The starting design is a 74-residue minibinder that lays two helices and their connecting loop against a Flavobacteriaceae ferredoxin subunit of nitrite reductase or a ring-hydroxylating dioxygenase. All structures and binding effects here are model predictions, not experimental findings.

Target: MERKDFLRSLGAGAAFALTFPCVNGCSKDAEDGGDREIPSGVDFTVDLASSKAAALANNGGFIEVASNVSMNGLTDIVVARNLAGNLVAASLICSHQGYAEVEFVERDGGIFECNVHGSRFGQDGTPLNQVDSNPAKALKVFSTELNGETLRVFE

Starting binder: DDEIEYERILFLLHQFRIIMNQEYERTMRRLRRLNNRPVGKKGKKMQREIMKRILRKAIAKMIKIYHKYLYPIL

Backbone model:
Amino acid sequence: MERKDFLRSLGAGAAFALTFPCVNGCSKDAEDGGDREIPSGVDFTVDLASSKAAALANNGGFIEVASNVSMNGLTDIVVARNLAGNLVAASLICSHQGYAEVEFVERDGGIFECNVHGSRFGQDGTPLNQVDSNPAKALKVFSTELNGETLRVFE
Amino acid sequence: DDEIEYERILFLLHQFRIIMNQEYERTMRRLRRLNNRPVGKKGKKMQREIMKRILRKAIAKMIKIYHKYLYPIL
Repeated sequence: MERKDFLRSLGAGAAFALTFPCVNGCSKDAEDGGDREIPSGVDFTVDLASSKAAALANNGGFIEVASNVSMNGLTDIVVARNLAGNLVAASLICSHQGYAEVEFVERDGGIFECNVHGSRFGQDGTPLNQVDSNPAKALKVFSTELNGETLRVFE
Repeated sequence: DDEIEYERILFLLHQFRIIMNQEYERTMRRLRRLNNRPVGKKGKKMQREIMKRILRKAIAKMIKIYHKYLYPIL
């Protein structure tokens, strides 16, 4: 880590400490660590005016949401605003080994990437790499339709 | 003019708090999900490397959030 990056990290750490006064009471550990099924039968809406959607105001921002088919209220969809300003949606559950670790990253013009083994996918779900000896599988993506500040995510 | 600047500062602070808190909560969820997954000894080494990657990405995003919302009012 270069000195410049280290100093930036210290600044982020201080900002981090200042912004989380409710962290002690905000989260309970309910996340399932096992393999999760790819969501199917998805058709729901996201209110872009809500505070939960604040990250979607920025190109490259993304959120995790629970769809209409979510089990136990667990998040199962990644919604992102891509670098062109359009809203895209994909399964949070990676097609490789079922980890709920897919996020949107700005590299290569904006792609979906799983944090576990580094599987990378285009915004249409097309595999961009192969992370083991098994053939890469496409990431499930969803259609989006924006009406005012209401985003429909569906298949 | 001074009232407009005050309102802009409050807006930026509010957005900073919301977006940074969401990044923190997302990072904690992802680390928790990964930690809860049963793995063998070889898998634990991989798990630690993935956790480091998640943290590095989170720190980079927090730096961007800081520069977008908090730095302009300093």

On the binder's first helix, R29, R30 and R33 form salt bridges with an acidic patch made of target E31, E64 and E101, while R26 and Q22 hydrogen bond to the target's backbone. In the loop, R37 reaches target D35 and Y99. On the second helix, I50 and I54 rest against target V116 and N115, respectively, and K57 and K61 both pair with target E103. Each trial edits the baseline, the best design so far, which at first is this one.

## Trial 1: Loop and second helix

Is R37Q+M46K+K61R deleterious to binding?

Prediction: No, it is advantageous. In the loop, R37 had a salt bridge with target D35 and hydrogen bonds to Y99 and the backbone of Q97; neutral Q37 keeps only the contact with target G33. On the second helix, K46 grazes target H117, where M46 had no lasting partner. R61 preserves the salt bridge with target E103 and adds contact with F62, plausibly through its broader, flat tip. The binder shifts, and its R33 and N36 let go of target E64 and E31, respectively. No single edit can take the credit, and all three enter the baseline.

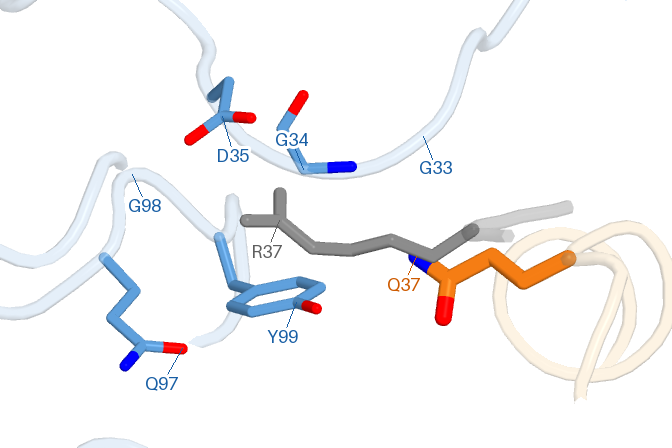
R37Q near target G33, D35, Q97 and Y99, with the old side chain gray, the new one orange and target residues blue. These views use one predicted model apiece and draw its polar contacts as dashes; some don't hold up in repeat predictions, and the text doesn't count them.

## Trial 2: Position 57

After K57R, does the binder attach to the target better than before?

Prediction: No, it attaches less well. K57, on the second helix, forms salt bridges with target E103 and E113 and a hydrogen bond to N115. The variant cannot be placed reliably, so its contacts are unknown. Since the charge is conserved, lysine's compact tip may fit among these partners better than arginine's wider one. K57 stays.

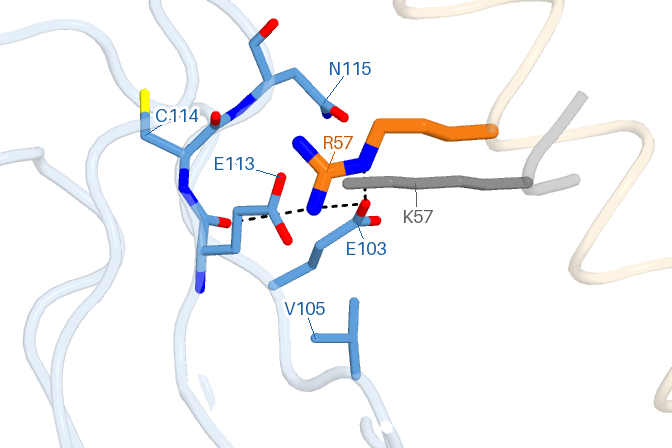
K57R beside target E103, E113 and N115.

## Trial 3: Both helices

Does I18N+R33K+Y66F make the binder bind better?

Prediction: No, it binds far worse. On the first helix, I18 touches target S51, while R33 pairs with target E31 and E101 and hydrogen bonds to the backbone of A100. Y66, on the second helix, has no consistent target contact. No dependable arrangement emerges for the variant. Lysine offers fewer hydrogen-bond donors than arginine, and asparagine replaces a nonpolar contact with a polar group. Either could matter, as could the lost tyrosine hydroxyl, but the trial cannot separate them. None is kept.

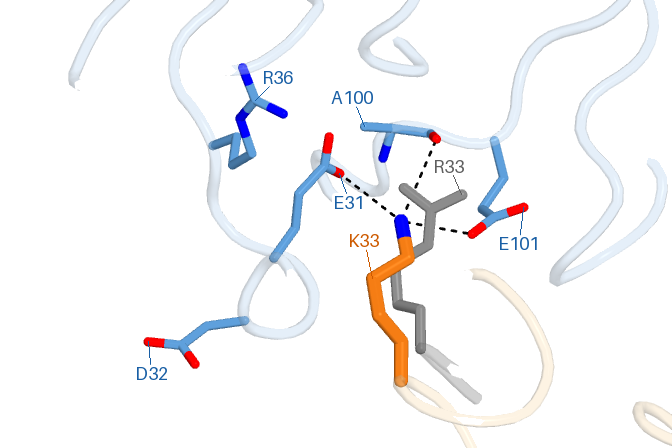
R33K with target E31, A100 and E101.

## Trial 4: Position 50

Would I50L likely compromise the binder's hold on the target?

Prediction: Yes, it would likely weaken the hold. From the second helix, I50 lightly touches target N115 and V116, whereas L50 has no lasting contact. The binder also moves, and its R29 and R33 lose, respectively, a close contact and a salt bridge with target E31. The two side chains are isomers, so isoleucine's branching near the backbone may help seat the binder. I50 stays.

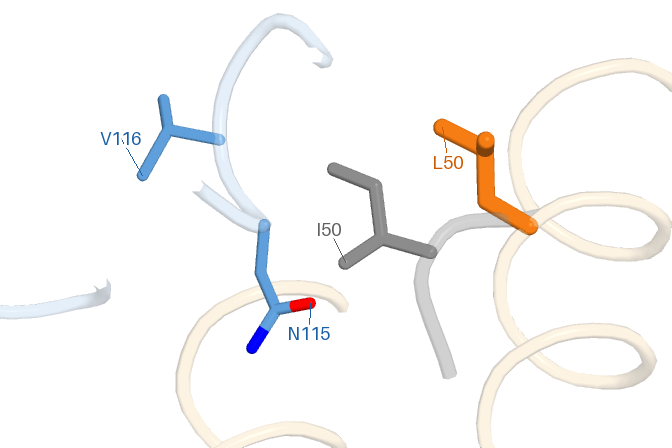
I50L next to target N115 and V116.

## Trial 5: Position 33

True or false: R33T strengthens binding.

Prediction: False; binding gets weaker. R33 extends from the first helix to form salt bridges with target E31 and E101 and a hydrogen bond to the backbone of A100. In the repositioned complex, T33 only brushes target E31 and D32. A short, uncharged side chain probably cannot span this acidic patch. R33 stays.

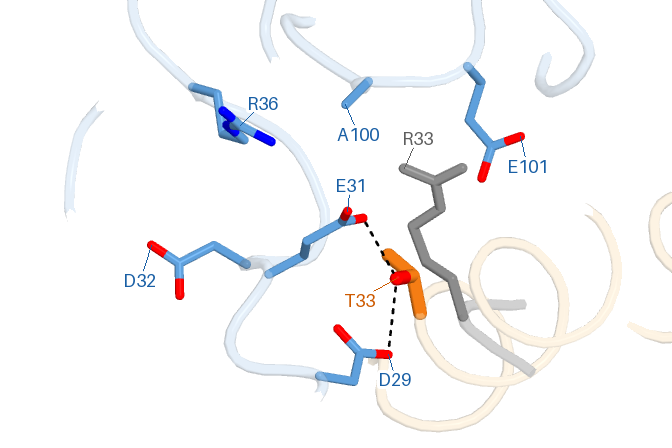
R33T among target E31, D32, A100 and E101.

## Trial 6: Position 54

How does I54K affect affinity for the target?

Prediction: Affinity decreases sharply. I54 sits on the second helix against target N115, and with lysine there the binding arrangement becomes uncertain. The edit may crowd a charge into a spot suited to a compact nonpolar group, next to the binder's already positive R53 and K57. An acidic target apparently does not welcome positive charge everywhere. I54 stays.

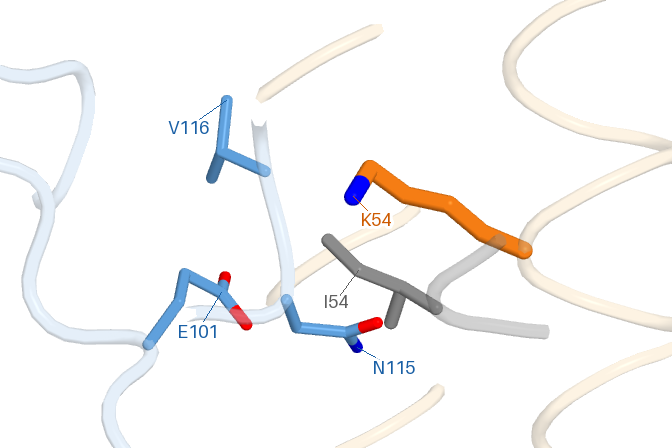
I54K near target E101, N115 and V116.

## Trial 7: Position 29

Is R29E deleterious to binding?

Prediction: No, it is about neutral. R29, on the first helix, forms salt bridges with target E31 and E64; E29 has no regular partner, and binder R33 also loses target E101. As the binder resettles, however, its Q22, R26 and R30 gain hydrogen bonds to the backbone of target A55, F62 and E101, respectively. These may offset the charge reversal. With no clear gain, the baseline keeps R29.

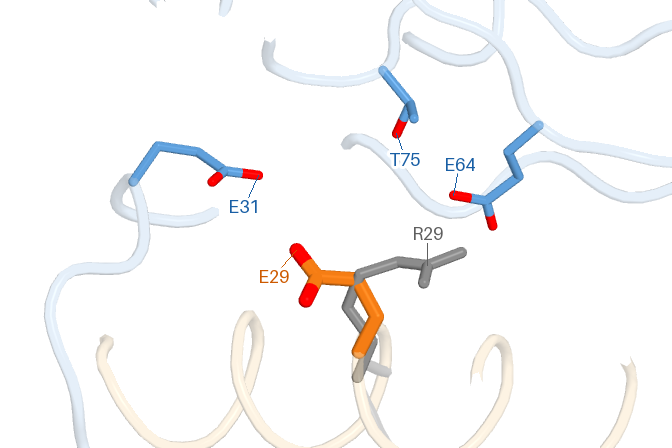
R29E facing target E31, E64 and T75.

## Trial 8: Position 22

After Q22N, does the binder attach better than before?

Prediction: Yes, it attaches much better. Q22, on the first helix, hydrogen bonds to the backbone of target K52. N22, one methylene shorter, instead bonds to the backbone of target S51, A54 and A55. The binder shifts so that its I18 meets target A54, and its R26 and R30 gain bonds to the backbone of target F62 and E101.

Binder R33 gives up its salt bridges with target E31 and E101, and R29 loses close contact with E31. The shorter amide seems to fit the target's backbone well enough to outweigh those losses. Q22N joins the baseline.

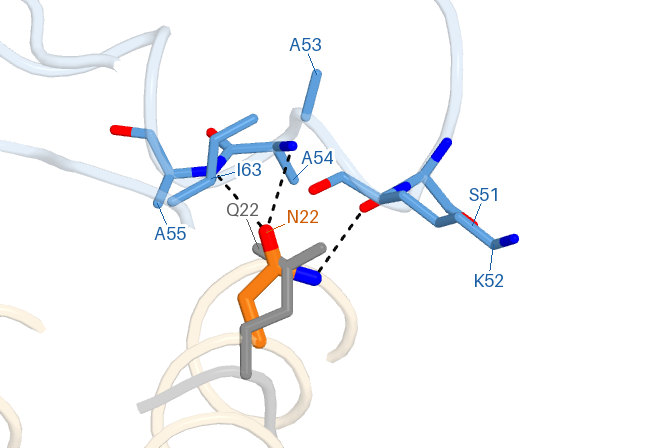
Q22N beside target S51, K52, A54 and A55.

## Trial 9: Positions 14 and 18

Does H14I+I18L make the binder bind better?

Prediction: Yes, binding goes up. Both positions lie on the first helix, and neither histidine nor isoleucine at 14 keeps contact with the target. I18 rested on target A54, while L18 only skims S51 and A54. Nearby, binder I19 and N22 both gain contact with target A55. The benefit may therefore be indirect, through closer seating of these neighbors, though neither edit is tested alone. Both are carried forward.

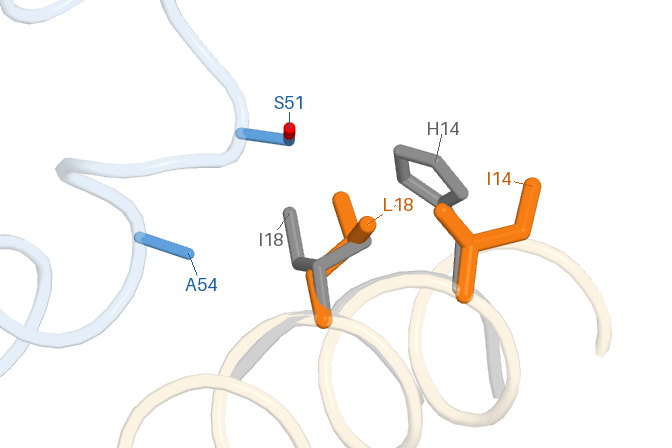
H14I+I18L, with target S51 and A54.

## Trial 10: First helix and loop

Would M28V+R33F+P38A likely compromise the binder's hold?

Prediction: Yes, severely. On the first helix, M28 lies against target F20. R33 now pairs with target E64 and hydrogen bonds to T75 and the backbone of A100, despite the like charge of target R36 nearby. P38, in the loop, has no persistent contact. The variant has no trustworthy placement. Phenylalanine cannot make arginine's polar bonds, valine has less reach than methionine, and alanine may loosen the loop, but their shares of the loss are unknown. All are discarded.

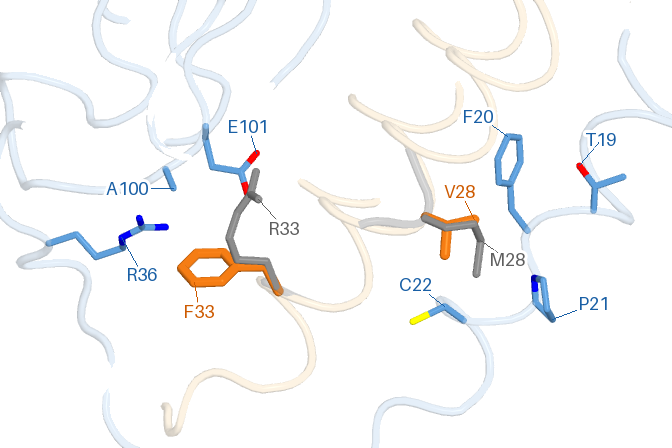
M28V+R33F near target F20, R36, A100 and E101, with the variant laid onto the earlier design's pose.

## Trial 11: Position 33 again

True or false: R33S strengthens binding.

Prediction: False; binding gets far weaker. The edit removes the arginine that links the first helix to target E64, T75 and A100, and the resulting complex is too uncertain to read contacts from. Any relief from repulsion by target R36 appears insufficient. Together with R33T, this suggests that a small hydroxyl side chain cannot replace arginine's reach and charge. R33 stays.

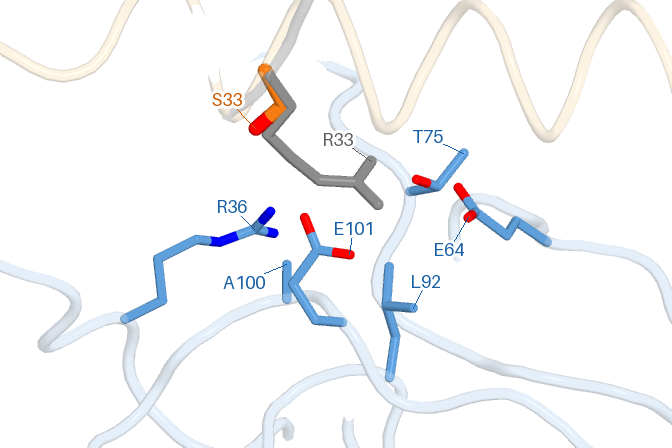
R33S near target R36, E64, T75 and A100, with the variant laid onto the earlier design's pose.

## Trial 12: Position 42

How does K42L affect affinity for the target?

Prediction: Affinity increases. K42, in the loop, has no stable partner, whereas L42 settles against target Y99. An aromatic ring offers a good surface for leucine, which may explain the gain. The binder also adjusts, bringing its R29 and R32 against target E31 and restoring the salt bridge from R33 to that residue. K42L joins the baseline.

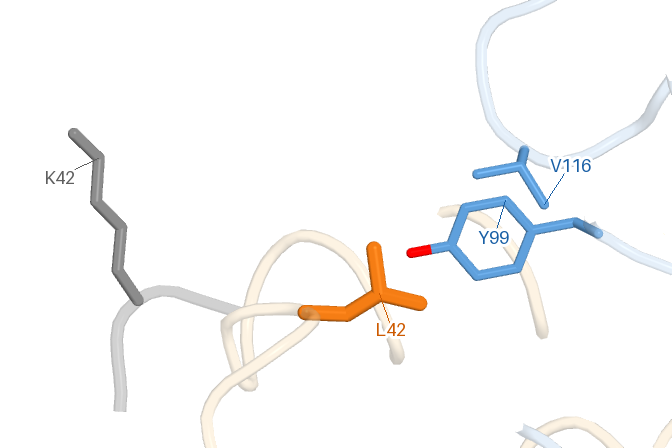
K42L with target Y99 and V116, the old binder laid onto the new pose.

## Trial 13: Positions 30 and 57

Is R30P+K57R deleterious to binding?

Prediction: Yes, strongly deleterious. R30, on the first helix, forms salt bridges with target E64, E101 and E103 and bonds to the backbone of E101 and V102. K57, on the second, holds target E113 and N115. No credible docking is found for the variant. Proline cannot supply arginine's bonds and tends to break helices, but K57R was unfavorable alone on an earlier baseline, so the loss cannot be assigned wholly to R30P. Neither is kept.

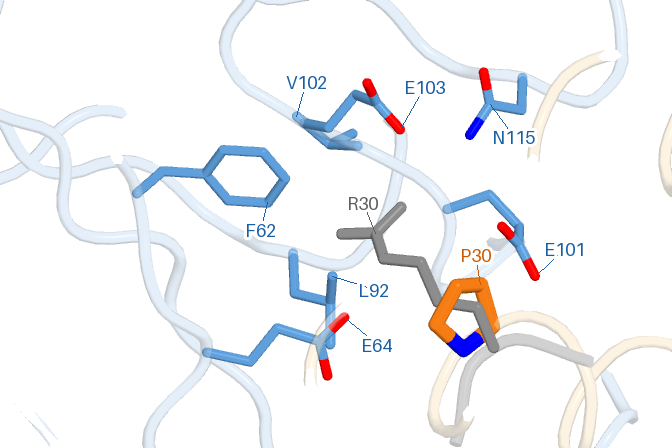
R30P near target E64, E101, V102 and E103, with the variant laid onto the earlier design's pose.

## Trial 14: Position 38

After P38S, does the binder attach better than before?

Prediction: No, about as before. Loop residue P38 now touches target G34, and serine does not maintain that contact. Binder R32, Q37 and K41 also lose interactions with target E31, G33 and Y99, respectively. The contacts do not explain why this costs so little, though they may simply be peripheral. P38 stays.

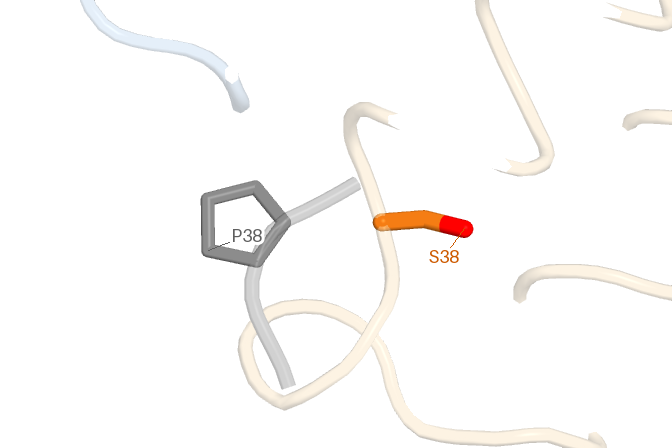
P38S with the old binder laid onto the new pose and no target residue close enough to draw.

## Trial 15: Position 53

Does R53H make the binder bind better?

Prediction: No, binding stays about the same. R53, on the second helix, leans on target N115 and hydrogen bonds to its backbone. H53 keeps the contact without the bond, suggesting that neither this bond nor a full positive charge contributes much. The baseline keeps R53.

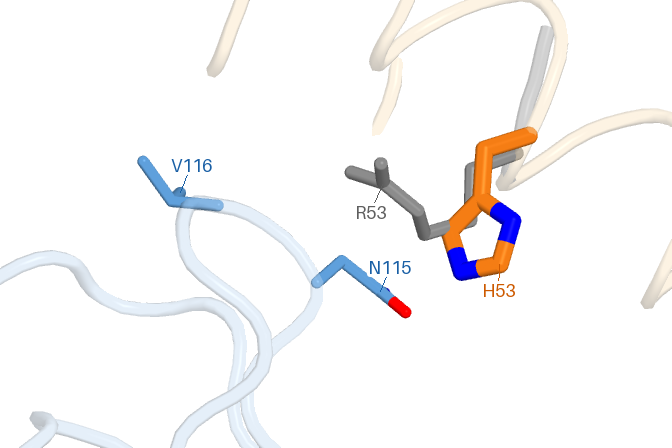
R53H beside target N115 and V116.

## Trial 16: Position 53 again

Would R53Q likely compromise the binder's hold?

Prediction: Unlikely; the hold probably stays the same. Q53 loses arginine's bond to the backbone of target N115 and only grazes N115 and E113. Like histidine, glutamine points to a tolerant position on the second helix. The baseline is unchanged.

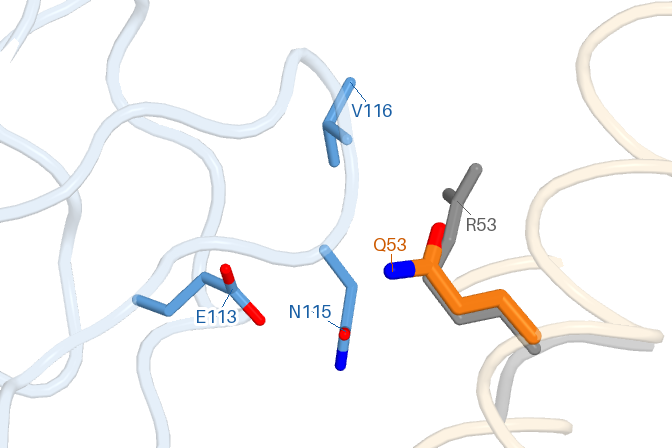
R53Q near target E113, N115 and V116.

## What this target wants

The best design is the baseline from trial 12, carrying H14I+I18L+Q22N+R37Q+K42L+M46K+K61R. It is predicted to bind far better than the starting design, and its interface is modelled with confidence.

Final binder: DDEIEYERILFLLIQFRLIMNNEYERTMRRLRRLNNQPVGKLGKKKQREIMKRILRKAIARMIKIYHKYLYPIL

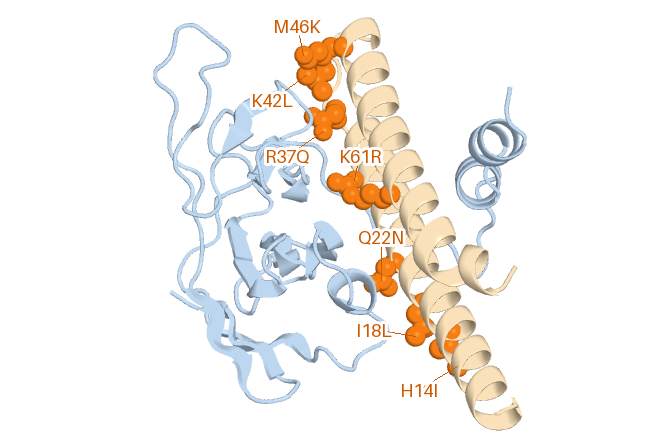
The final complex, with the target pale blue, the binder pale orange and side chains that differ from the start as orange spheres.

On the binder's first helix, the predictions favor a short amide, N22, against the backbone of target S51, A54 and A55, with nonpolar I19 alongside. They favor arginine at 33, reaching target E31, E64, T75 and A100. R30 is well connected to target E64, E101 and E103, although it is never changed alone.

In the loop, they favor leucine at 42 against target Y99. On the second helix, they favor isoleucine at 50 and 54 near target N115 and V116, and lysine at 57 for target E113 and N115. I14, L18, Q37, K46 and R61 are supported only in their tested combinations, while positions 29, 38 and 53 tolerate the substitutions tried.

The predictions argue against small side chains at 33, lysine at 54 and, with less direct evidence, proline at 30. They also caution against assuming that similar residues are interchangeable: I50L and K57R both lower predicted binding, while the equally modest Q22N raises it greatly. What they favor is positive charge where it can reach the target's acidic groups, supported by backbone hydrogen bonds and well-fitted nonpolar contacts.